The starting design is a 126-residue nanobody modelled against a DUF424 family protein from Thermofilum, with all three CDR loops and part of the framework touching the target. Structures and outcomes here are computed rather than measured, each change being judged from a predicted complex. Residues are numbered sequentially along each chain, not by an antibody scheme.

Target sequence: MPASNFLVTEGEVSLILRVHREQGYTIVAICDKELLGRTIVQGDLQLHISEEFFAGDEVDAHDVREIAERISTADSVVAFGEKACKALQRIYPSVSEAVVTVGGVPHVQVFRTLIE

Starting design: QVQLVESGGGLVQAGDSLRLSCAASGRAFAMYPMAWFRQAPGKEREFVAAIWLNGIGIYYADSVRGRFTISKDNAKNTVNLRMNSLKSEDTAIYYCAAGLAPNILKYRDESDYDYWGQGTQVTVSS

The predicted pose of the binder on its target:
């Protein structure tokens, strides 16, 4: 058990990243690839990881430089999934304080102006 | 700044349907979670429905679930509330609200919303 995999292959850690730009505001939506199209339920809360909002580029969750570049102009970043949330935490460690779990799925939304 | 203006209220009979619209002005409409609240005379304002990021999260108060539908129309910059099977207890002023940094776990808490419309009256006669 201690000598299992210390390396994660590129294909195991795919995220989907989408940039939305409206009226001078930028939202970056990131989710674990396997979550795309799913509906997450917790009590009365229902979250749909819609292709309309999340479908976009496939990105390696460990490619910190690429993800940081893609979110550098974002006014808000919304993330669903363990891999997506951890990728954000590597770039902005304080994100760990804002992560919540909804229906067993980690989620965070951060606004750059309110955090900085 | 976000300005919110509700419309579509009116007097209807129990069992009727009605559609409220909330026109949003300002930037980044698609970024903001939006909600409807209502206030009956002499009562506290109460949560009705919320929609997060174009439908990623949708929630309803128990009293309206199955009868009301919240939706966004990004082309028109509106949030809509379609109300079916109206009852006299649905009589209230309906308010549209938007949150700049809402906590998804507090979506029903009116303190989580920063911008509010002036309201539109819905009166349901029996």
């Amino acid at each position: 058990m201690p000598a299992s995999n210390f390396l994660v292959t590129e294909g195991e850690v795919s995220l989907i990243l989408r940039v939305h730009r409206e009226q001078g505001y930028t939202i970056v939506a990131i989710c674990d690839k396997e979550l795309l199209g799913r509906t997450i339920v917790q009590g009365d809360l229902q979250l749909h990881i819609s292709e309309e909002f999340f479908a976009g580029d496939e990105v390696d969750a460990h490619d910190v430089r690429e993800i940081a570049e893609r979110i550098s102009t974002a006014d808000s970043v919304v993330a669903f999934g363990e891999k997506a949330c951890k990728a954000l935490q590597r770039i902005y460690p304080s994100v760990s304080e804002a992560v919540v779990t909804v229906g067993g799925v980690p989620h965070v939304q951060v606004f750059r102006t309110l955090i900085e | 700044q976000v300005q919110l203006v509700e419309s579509g209220g009116g007097l209807v009979q129990a069992g009727d349907s009605l559609r409220l619209s909330c026109a949003a002005s300002g930037r980044a409409f698609a970024m903001y979670p939006m909600a409807w609240f209502r206030q009956a005379p002499g009562k506290e304002r109460e949560f009705v429905a919320a929609i997060w990021l174009n439908g990623i999260g949708i929630y309803y108060a128990d009293s309206v679930r199955g009868r009301f539908t919240i939706s966004k129309d990004n082309a028109k910059n509106t949030v809509n509330l379609r109300m079916n099977s109206l009852k006299s207890e649905d009589t209230a002023i309906y308010y549209c609200a938007a949150g700049l940094a809402p906590n998804i776990l507090k979506y029903r808490d009116e303190s989580d919303y920063d911008y509010w419309g002036q309201g539109t009256q819905v009166t349901v006669s029996s």

In CDR1, A28 and M31 rest on target Y25, M31 also meets target I27, and Y32 lies against target F111. In CDR2, L53 touches target V78 and Y59 covers target L45, while I56 makes a backbone-to-backbone hydrogen bond with target H48 and leans on target F53 and F54. CDR3 sets I104 against target L47 and H107, and Y107 against target L45. Binder R65 and R108 form salt bridges with target D44, which also has the like-charged binder D62 nearby. Each variant is made from the working design, the best one so far.

The first variant is G55T, and predicted binding is about unchanged relative to the starting design. This CDR2 glycine only grazes target H48. Threonine extends that light touch to target S50, E52 and F53, and binder M31 picks up target D75, but these additions seem to count for little. The glycine stays.

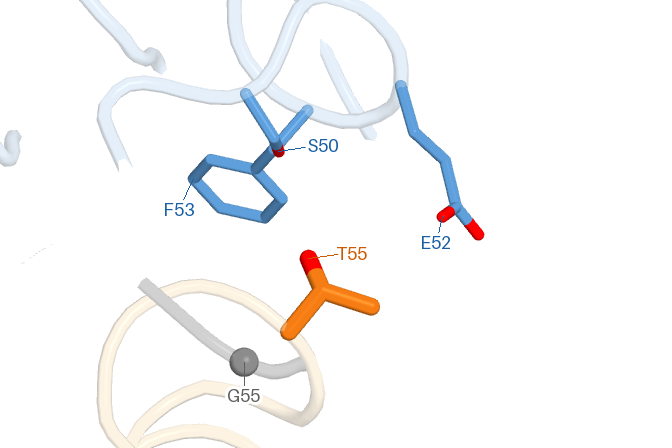
G55T beside target S50, E52 and F53, with the old residue in gray, the new side chain in orange and target residues in blue. These views use one predicted model apiece and draw its polar contacts as dashes; a bond that most other predictions lack is treated as absent in the text.

The predicted effect of G57S is that binding gets weaker. The glycine, also in CDR2, sits just within reach of target Q46 and L47. The serine variant cannot be placed reliably on the target, so there are no new contacts to explain the loss, and it is dropped.

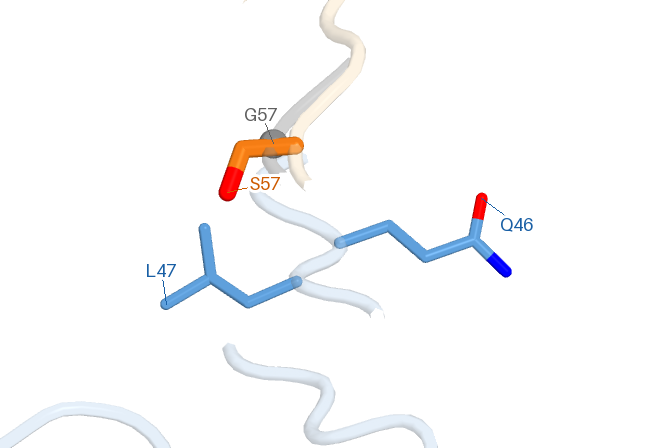
G57S laid onto the working design's pose, near target Q46 and L47.

Together, A28T, M31R and I58T leave the nanobody a weaker predicted binder. Beforehand, A28 and M31 cover target Y25, M31 reaches target I27, and I58 in CDR2 brushes target Q46. Afterwards the pose is uncertain. A charged arginine may suit the hydrophobic patch poorly, but its effect cannot be separated from those of the two threonines.

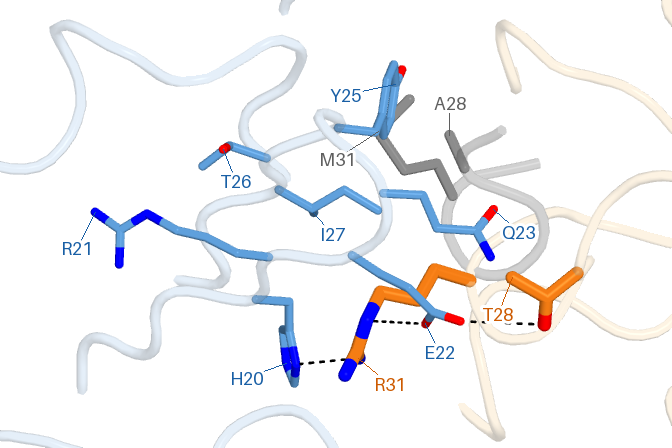
M31R and A28T, with target residues including E22, Q23, Y25 and I27.

The variant bearing A30V, L53D and Y107R is expected to stick to the target worse than the working design. A30 in CDR1 lies at the fringe of target E22 and I27, while binder L53 and Y107 rest on target V78 and L45 respectively. No dependable pose emerges. Putting charges at two hydrophobic contacts is a plausible cause, though neither is tested alone.

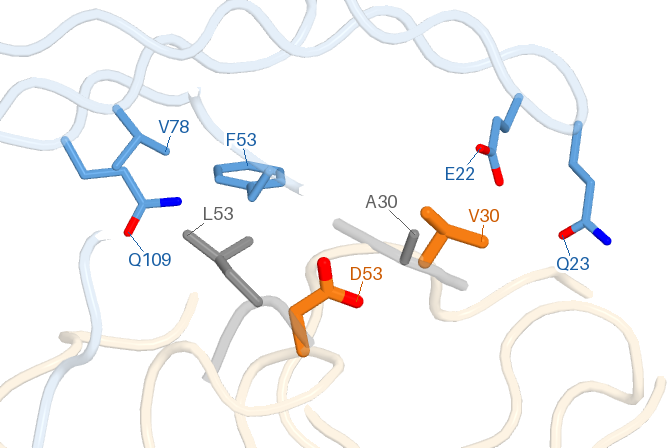
L53D and A30V, with target E22, Q23, F53, V78 and Q109.

If you make G57A, predicted binding goes up. Alanine keeps the light contact with target Q46 and L47 and extends it to target L45, which binder Y107 no longer covers. Since serine fares worse here, the site may welcome a small nonpolar group but not a hydroxyl beside the target's leucines. G57A enters the working design.

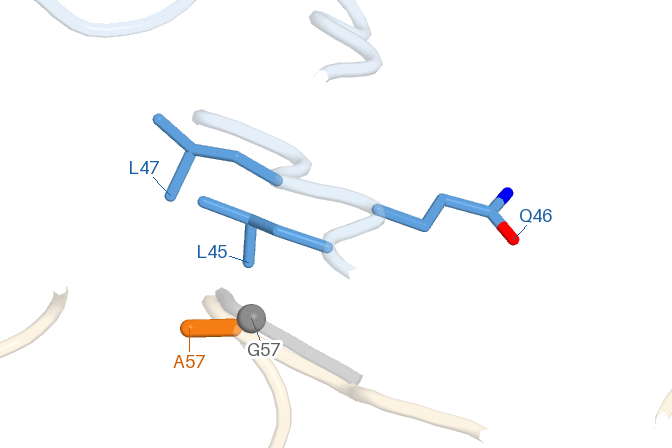
G57A beside target L45, Q46 and L47.

With I56V, modelled binding is greatly improved relative to the working design. Valine keeps isoleucine's backbone hydrogen bond with target H48 and its contacts with target F53 and F54, while binder I104 gains target V102. A side chain one carbon shorter, still branched and hydrophobic, may let the interface settle more closely, although the contacts change little for so large a gain. I56V is carried forward.

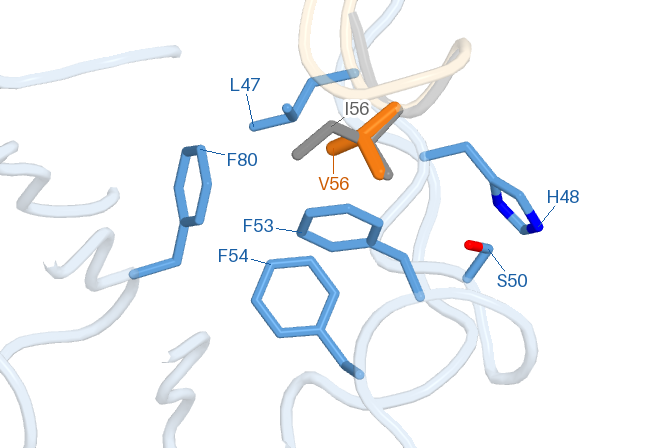
I56V among target L47, H48, S50, F53, F54 and F80.

The expected effect of I104S is that binding gets much weaker. In the working design, this CDR3 isoleucine nestles among target L45, F80, V102 and H107. Serine holds none of them, probably being too small and polar for this largely hydrophobic pocket. Binder L105 takes up contact with target L45, but framework Y60 loses its backbone hydrogen bond with target D44.

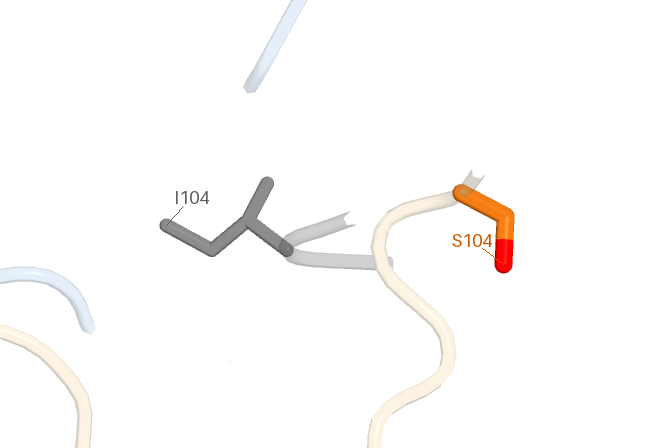
I104S, with the earlier binder laid onto the new pose and no target residue close enough to draw.

The combination of A30V, V56N and I104H leaves a far weaker binder in the prediction. V30 remains peripheral. N56 keeps the backbone pairing with target H48, adds hydrogen bonds to that backbone and to target S50, and trades target F54 for F80. H104 is out of the pocket, only skimming target E97 and A98. The pose shifts, with CDR1 gaining contacts as binder Y59 and Y60 let go of target D44. The vacated pocket echoes I104S, but the blame may be shared.

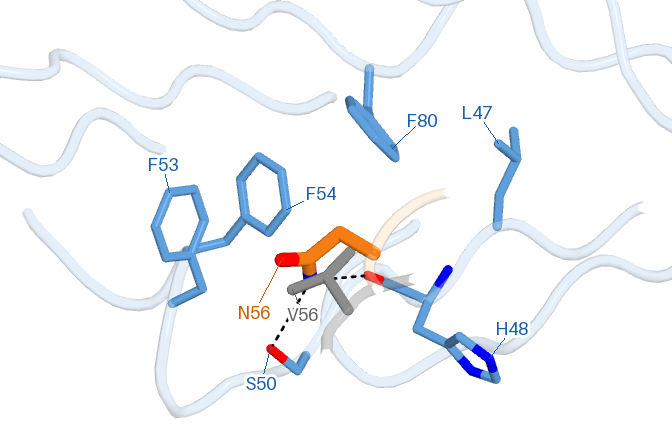
V56N among target L47, H48, S50, F53, F54 and F80.

The nanobody bearing N54Y is predicted to hold the target about as well as the working design. The CDR2 asparagine makes only glancing contact with target E22 and F53, whereas tyrosine lies against both and hydrogen-bonds to the glutamate. The extra contacts bring no clear benefit, and N54 is retained.

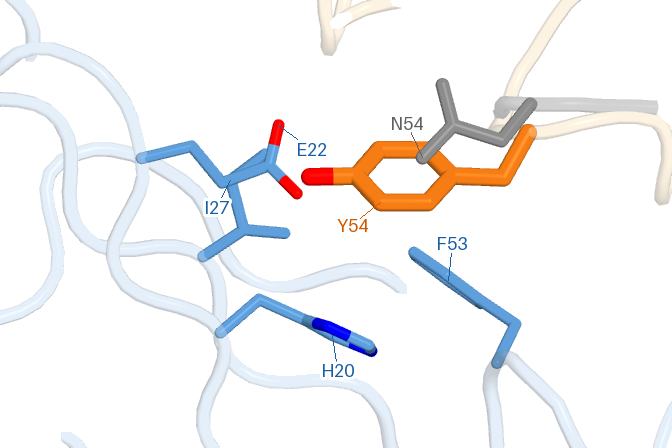
N54Y with target H20, E22, I27 and F53.

If you make M31V, N103M and R108H together, computed binding drops sharply. V31 keeps methionine's contacts with target Y25, I27 and F111, and CDR3 position 103 has no lasting contact before or after. Histidine at 108, shorter than arginine and mostly neutral, loses the salt bridge to target D44, and binder Y59 and Y60 lose that aspartate too. Disruption there is a reasonable explanation, though R108H is never isolated.

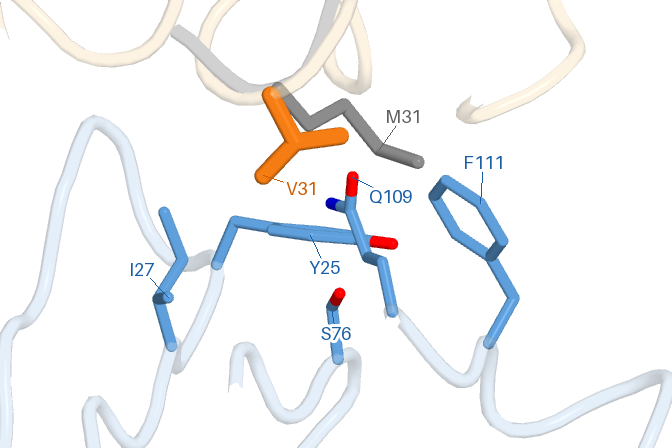
M31V with target Y25, I27, S76, Q109 and F111.

For Y59N, predicted binding is greatly weakened relative to the working design. Tyrosine spans target D44 and L45, while asparagine reaches only the aspartate. Binder Y60 also loses its backbone bond with target D44, and binder I104 loses target F80. The aromatic ring seems both to cover the leucine and to steady the neighbouring contacts.

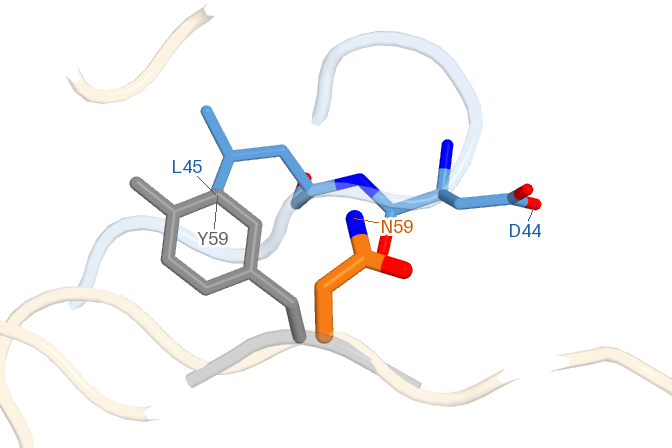
Y59N beside target D44 and L45.

The modelled effect of N54L is that binding gets weaker. Leucine exchanges asparagine's faint contacts for firmer ones with target I27 and F53, while binder I104 slips off target V102. Bulk alone is an unlikely cause, since tyrosine is tolerated. This position may prefer a side chain with a polar group near target E22.

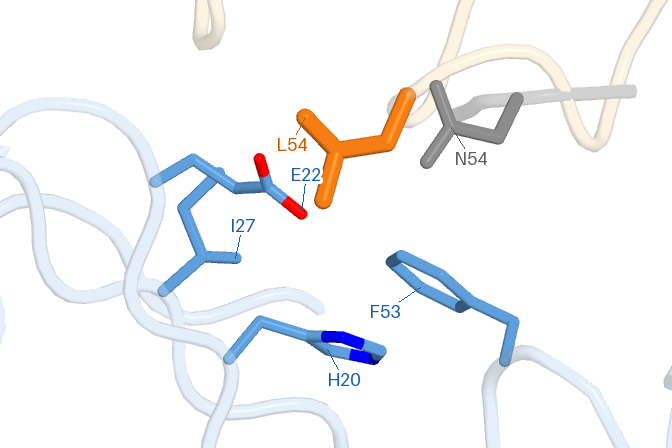
N54L with target H20, E22, I27 and F53.

N103R leaves the nanobody a much weaker predicted binder. Neither residue at 103 holds a stable contact with the target, yet the pose moves. Binder Y32, W52 and R65 gain contacts, but M31 leaves target Y25, I104 leaves target L45, and Y60 loses its backbone bond with target D44. The effect is presumably indirect, perhaps through the shape of CDR3.

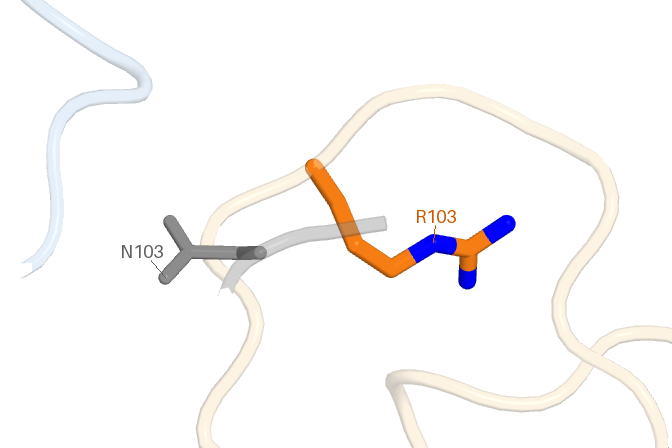
N103R, with the earlier binder laid onto the new pose and no target residue near enough to show.

The variant bearing A28W, A30N and V56T is expected to stick less well than the working design. W28 stays on target Y25, N30 turns a slight touch on target E22 into a hydrogen bond, and binder R27 bonds to the backbone of target G24. T56 keeps its pairing with target H48 but trades target F53 for F80. A hydroxyl among phenylalanines may cost more than the new bonds return, although the CDR1 replacements could also be responsible.

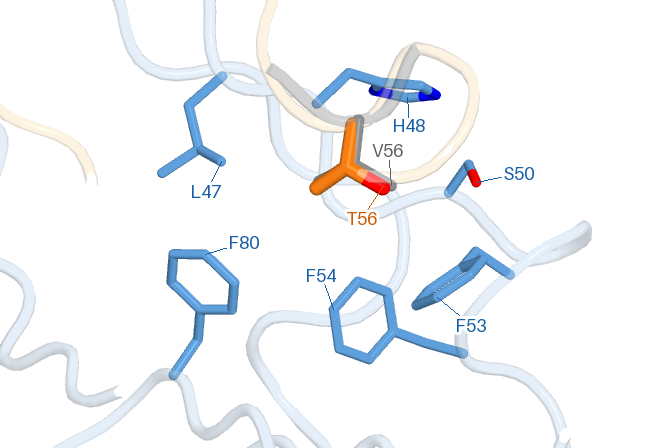
V56T among target L47, H48, S50, F53, F54 and F80.

If you make P33K, predicted binding rises. Neither proline nor lysine at this CDR1 position engages the target consistently. The changes appear in CDR3, where L100 takes over from P102 on target F111 and I104 loses target V102. Removing proline may let the loops settle differently, but the contacts do not explain the gain. P33K joins the working design.

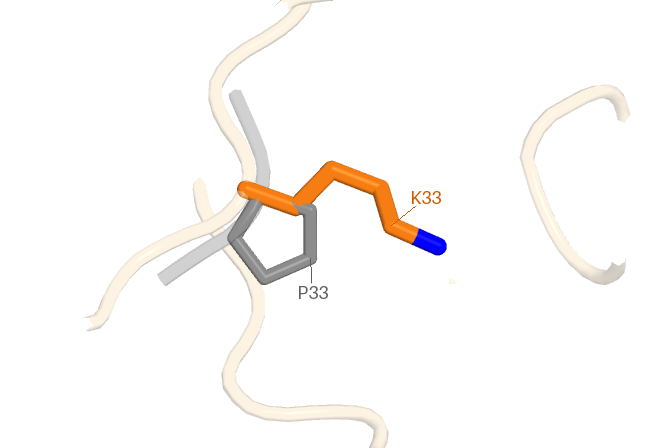
P33K, with no target residue close enough to draw.

With A28T, A30G and P102T, computed binding is improved relative to the working design. Position 28 exchanges its contact with target Y25 for a backbone hydrogen bond to target Q23. G30 gives up alanine's hold on target E22 and lightly touches target Y25, I27 and Q109. Between them, binder F29 settles onto target H20, E22 and Q23, though M31 loses target I27. In CDR3, T102 lies against target F111, whereas proline only grazed target Q109. Glycine's flexibility may help CDR1 rearrange, but the credit belongs to the set, and all three are kept.

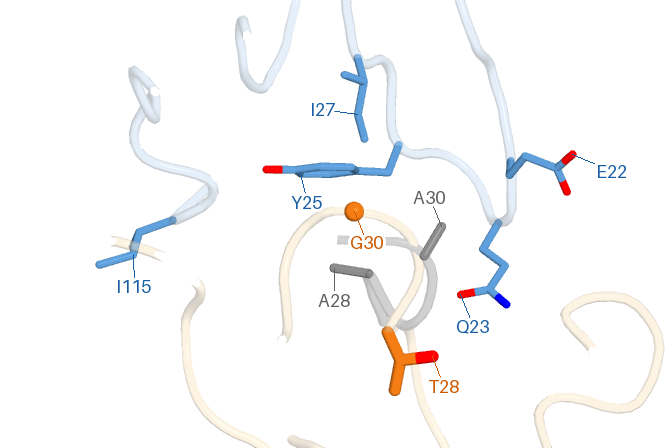
A30G and A28T, with target E22, Q23, Y25, I27 and I115.

The predicted effect of G30F, L53P and Y59I is that binding gets far weaker. F30 lands on target Q23 and Y25, while binder T28 loses its hydrogen bond and F29 leaves target H20 and E22. P53 gives up leucine's contacts with target F53 and V78. I59 keeps target D44 but misses target L45, as asparagine did. New contacts from binder M31, N54 and I104 apparently fail to compensate, and any of the three replacements could contribute.

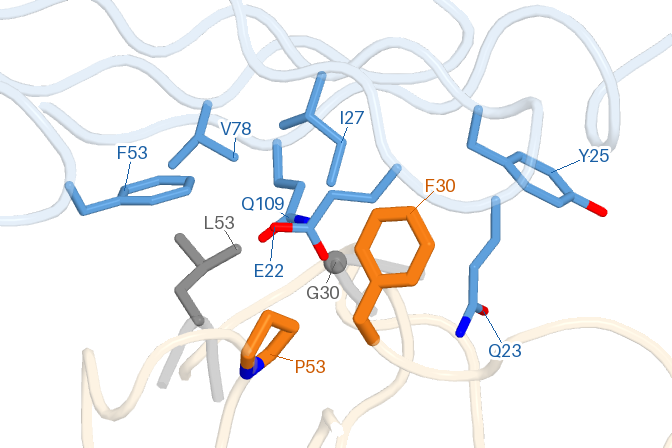
G30F and L53P, with target residues including Q23, Y25, F53 and V78.

The best design overall carries A28T, A30G, P33K, I56V, G57A and P102T. It is predicted to bind far better than the starting design, and its interface is modelled with confidence.

Final design: QVQLVESGGGLVQAGDSLRLSCAASGRTFGMYKMAWFRQAPGKEREFVAAIWLNGVAIYYADSVRGRFTISKDNAKNTVNLRMNSLKSEDTAIYYCAAGLATNILKYRDESDYDYWGQGTQVTVSS

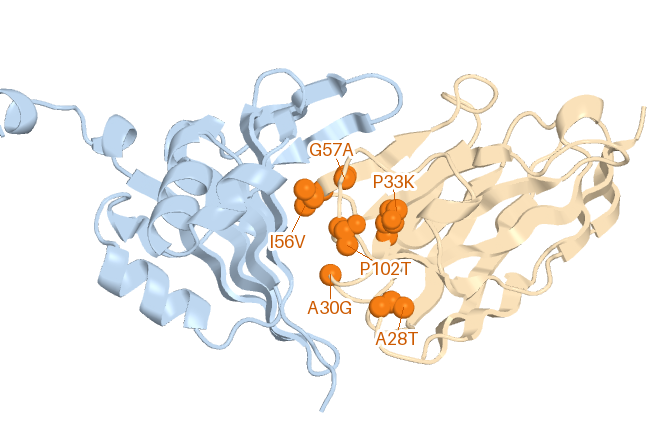
The whole final complex, with the target in pale blue, the binder in pale orange and side chains that differ from the start as orange spheres.

The predictions favor a binder that pairs its backbone with the target's, through V56 to target H48, I58 to target Q46 and Y60 to target D44. Along this stretch they prefer compact nonpolar side chains, with valine at 56 against target F53 and F54 and alanine at 57, followed by tyrosine at 59 over target L45. Hydrophobic I104 belongs against target L45, F80 and H107, and the best design keeps W52 and L53 on target V78. Target D44 is met by the positive charges of binder R65 and R108 and a hydrogen bond from binder Y107.

Elsewhere they favor lysine over proline at 33, and T28, G30 and T102 as a set, with binder F29 lying across target H20, E22 and Q23 and T102 on target F111. They argue against serine at 57 or 104, asparagine at 59, leucine at 54 and arginine at 103. Polar residues at 56, charge or proline at 53, and the loss of R108 also look unfavorable, though only from combined replacements. Added contacts alone are a poor guide, because the largest predicted losses all come with a loosened hold on target D44 or L45, whatever is gained elsewhere.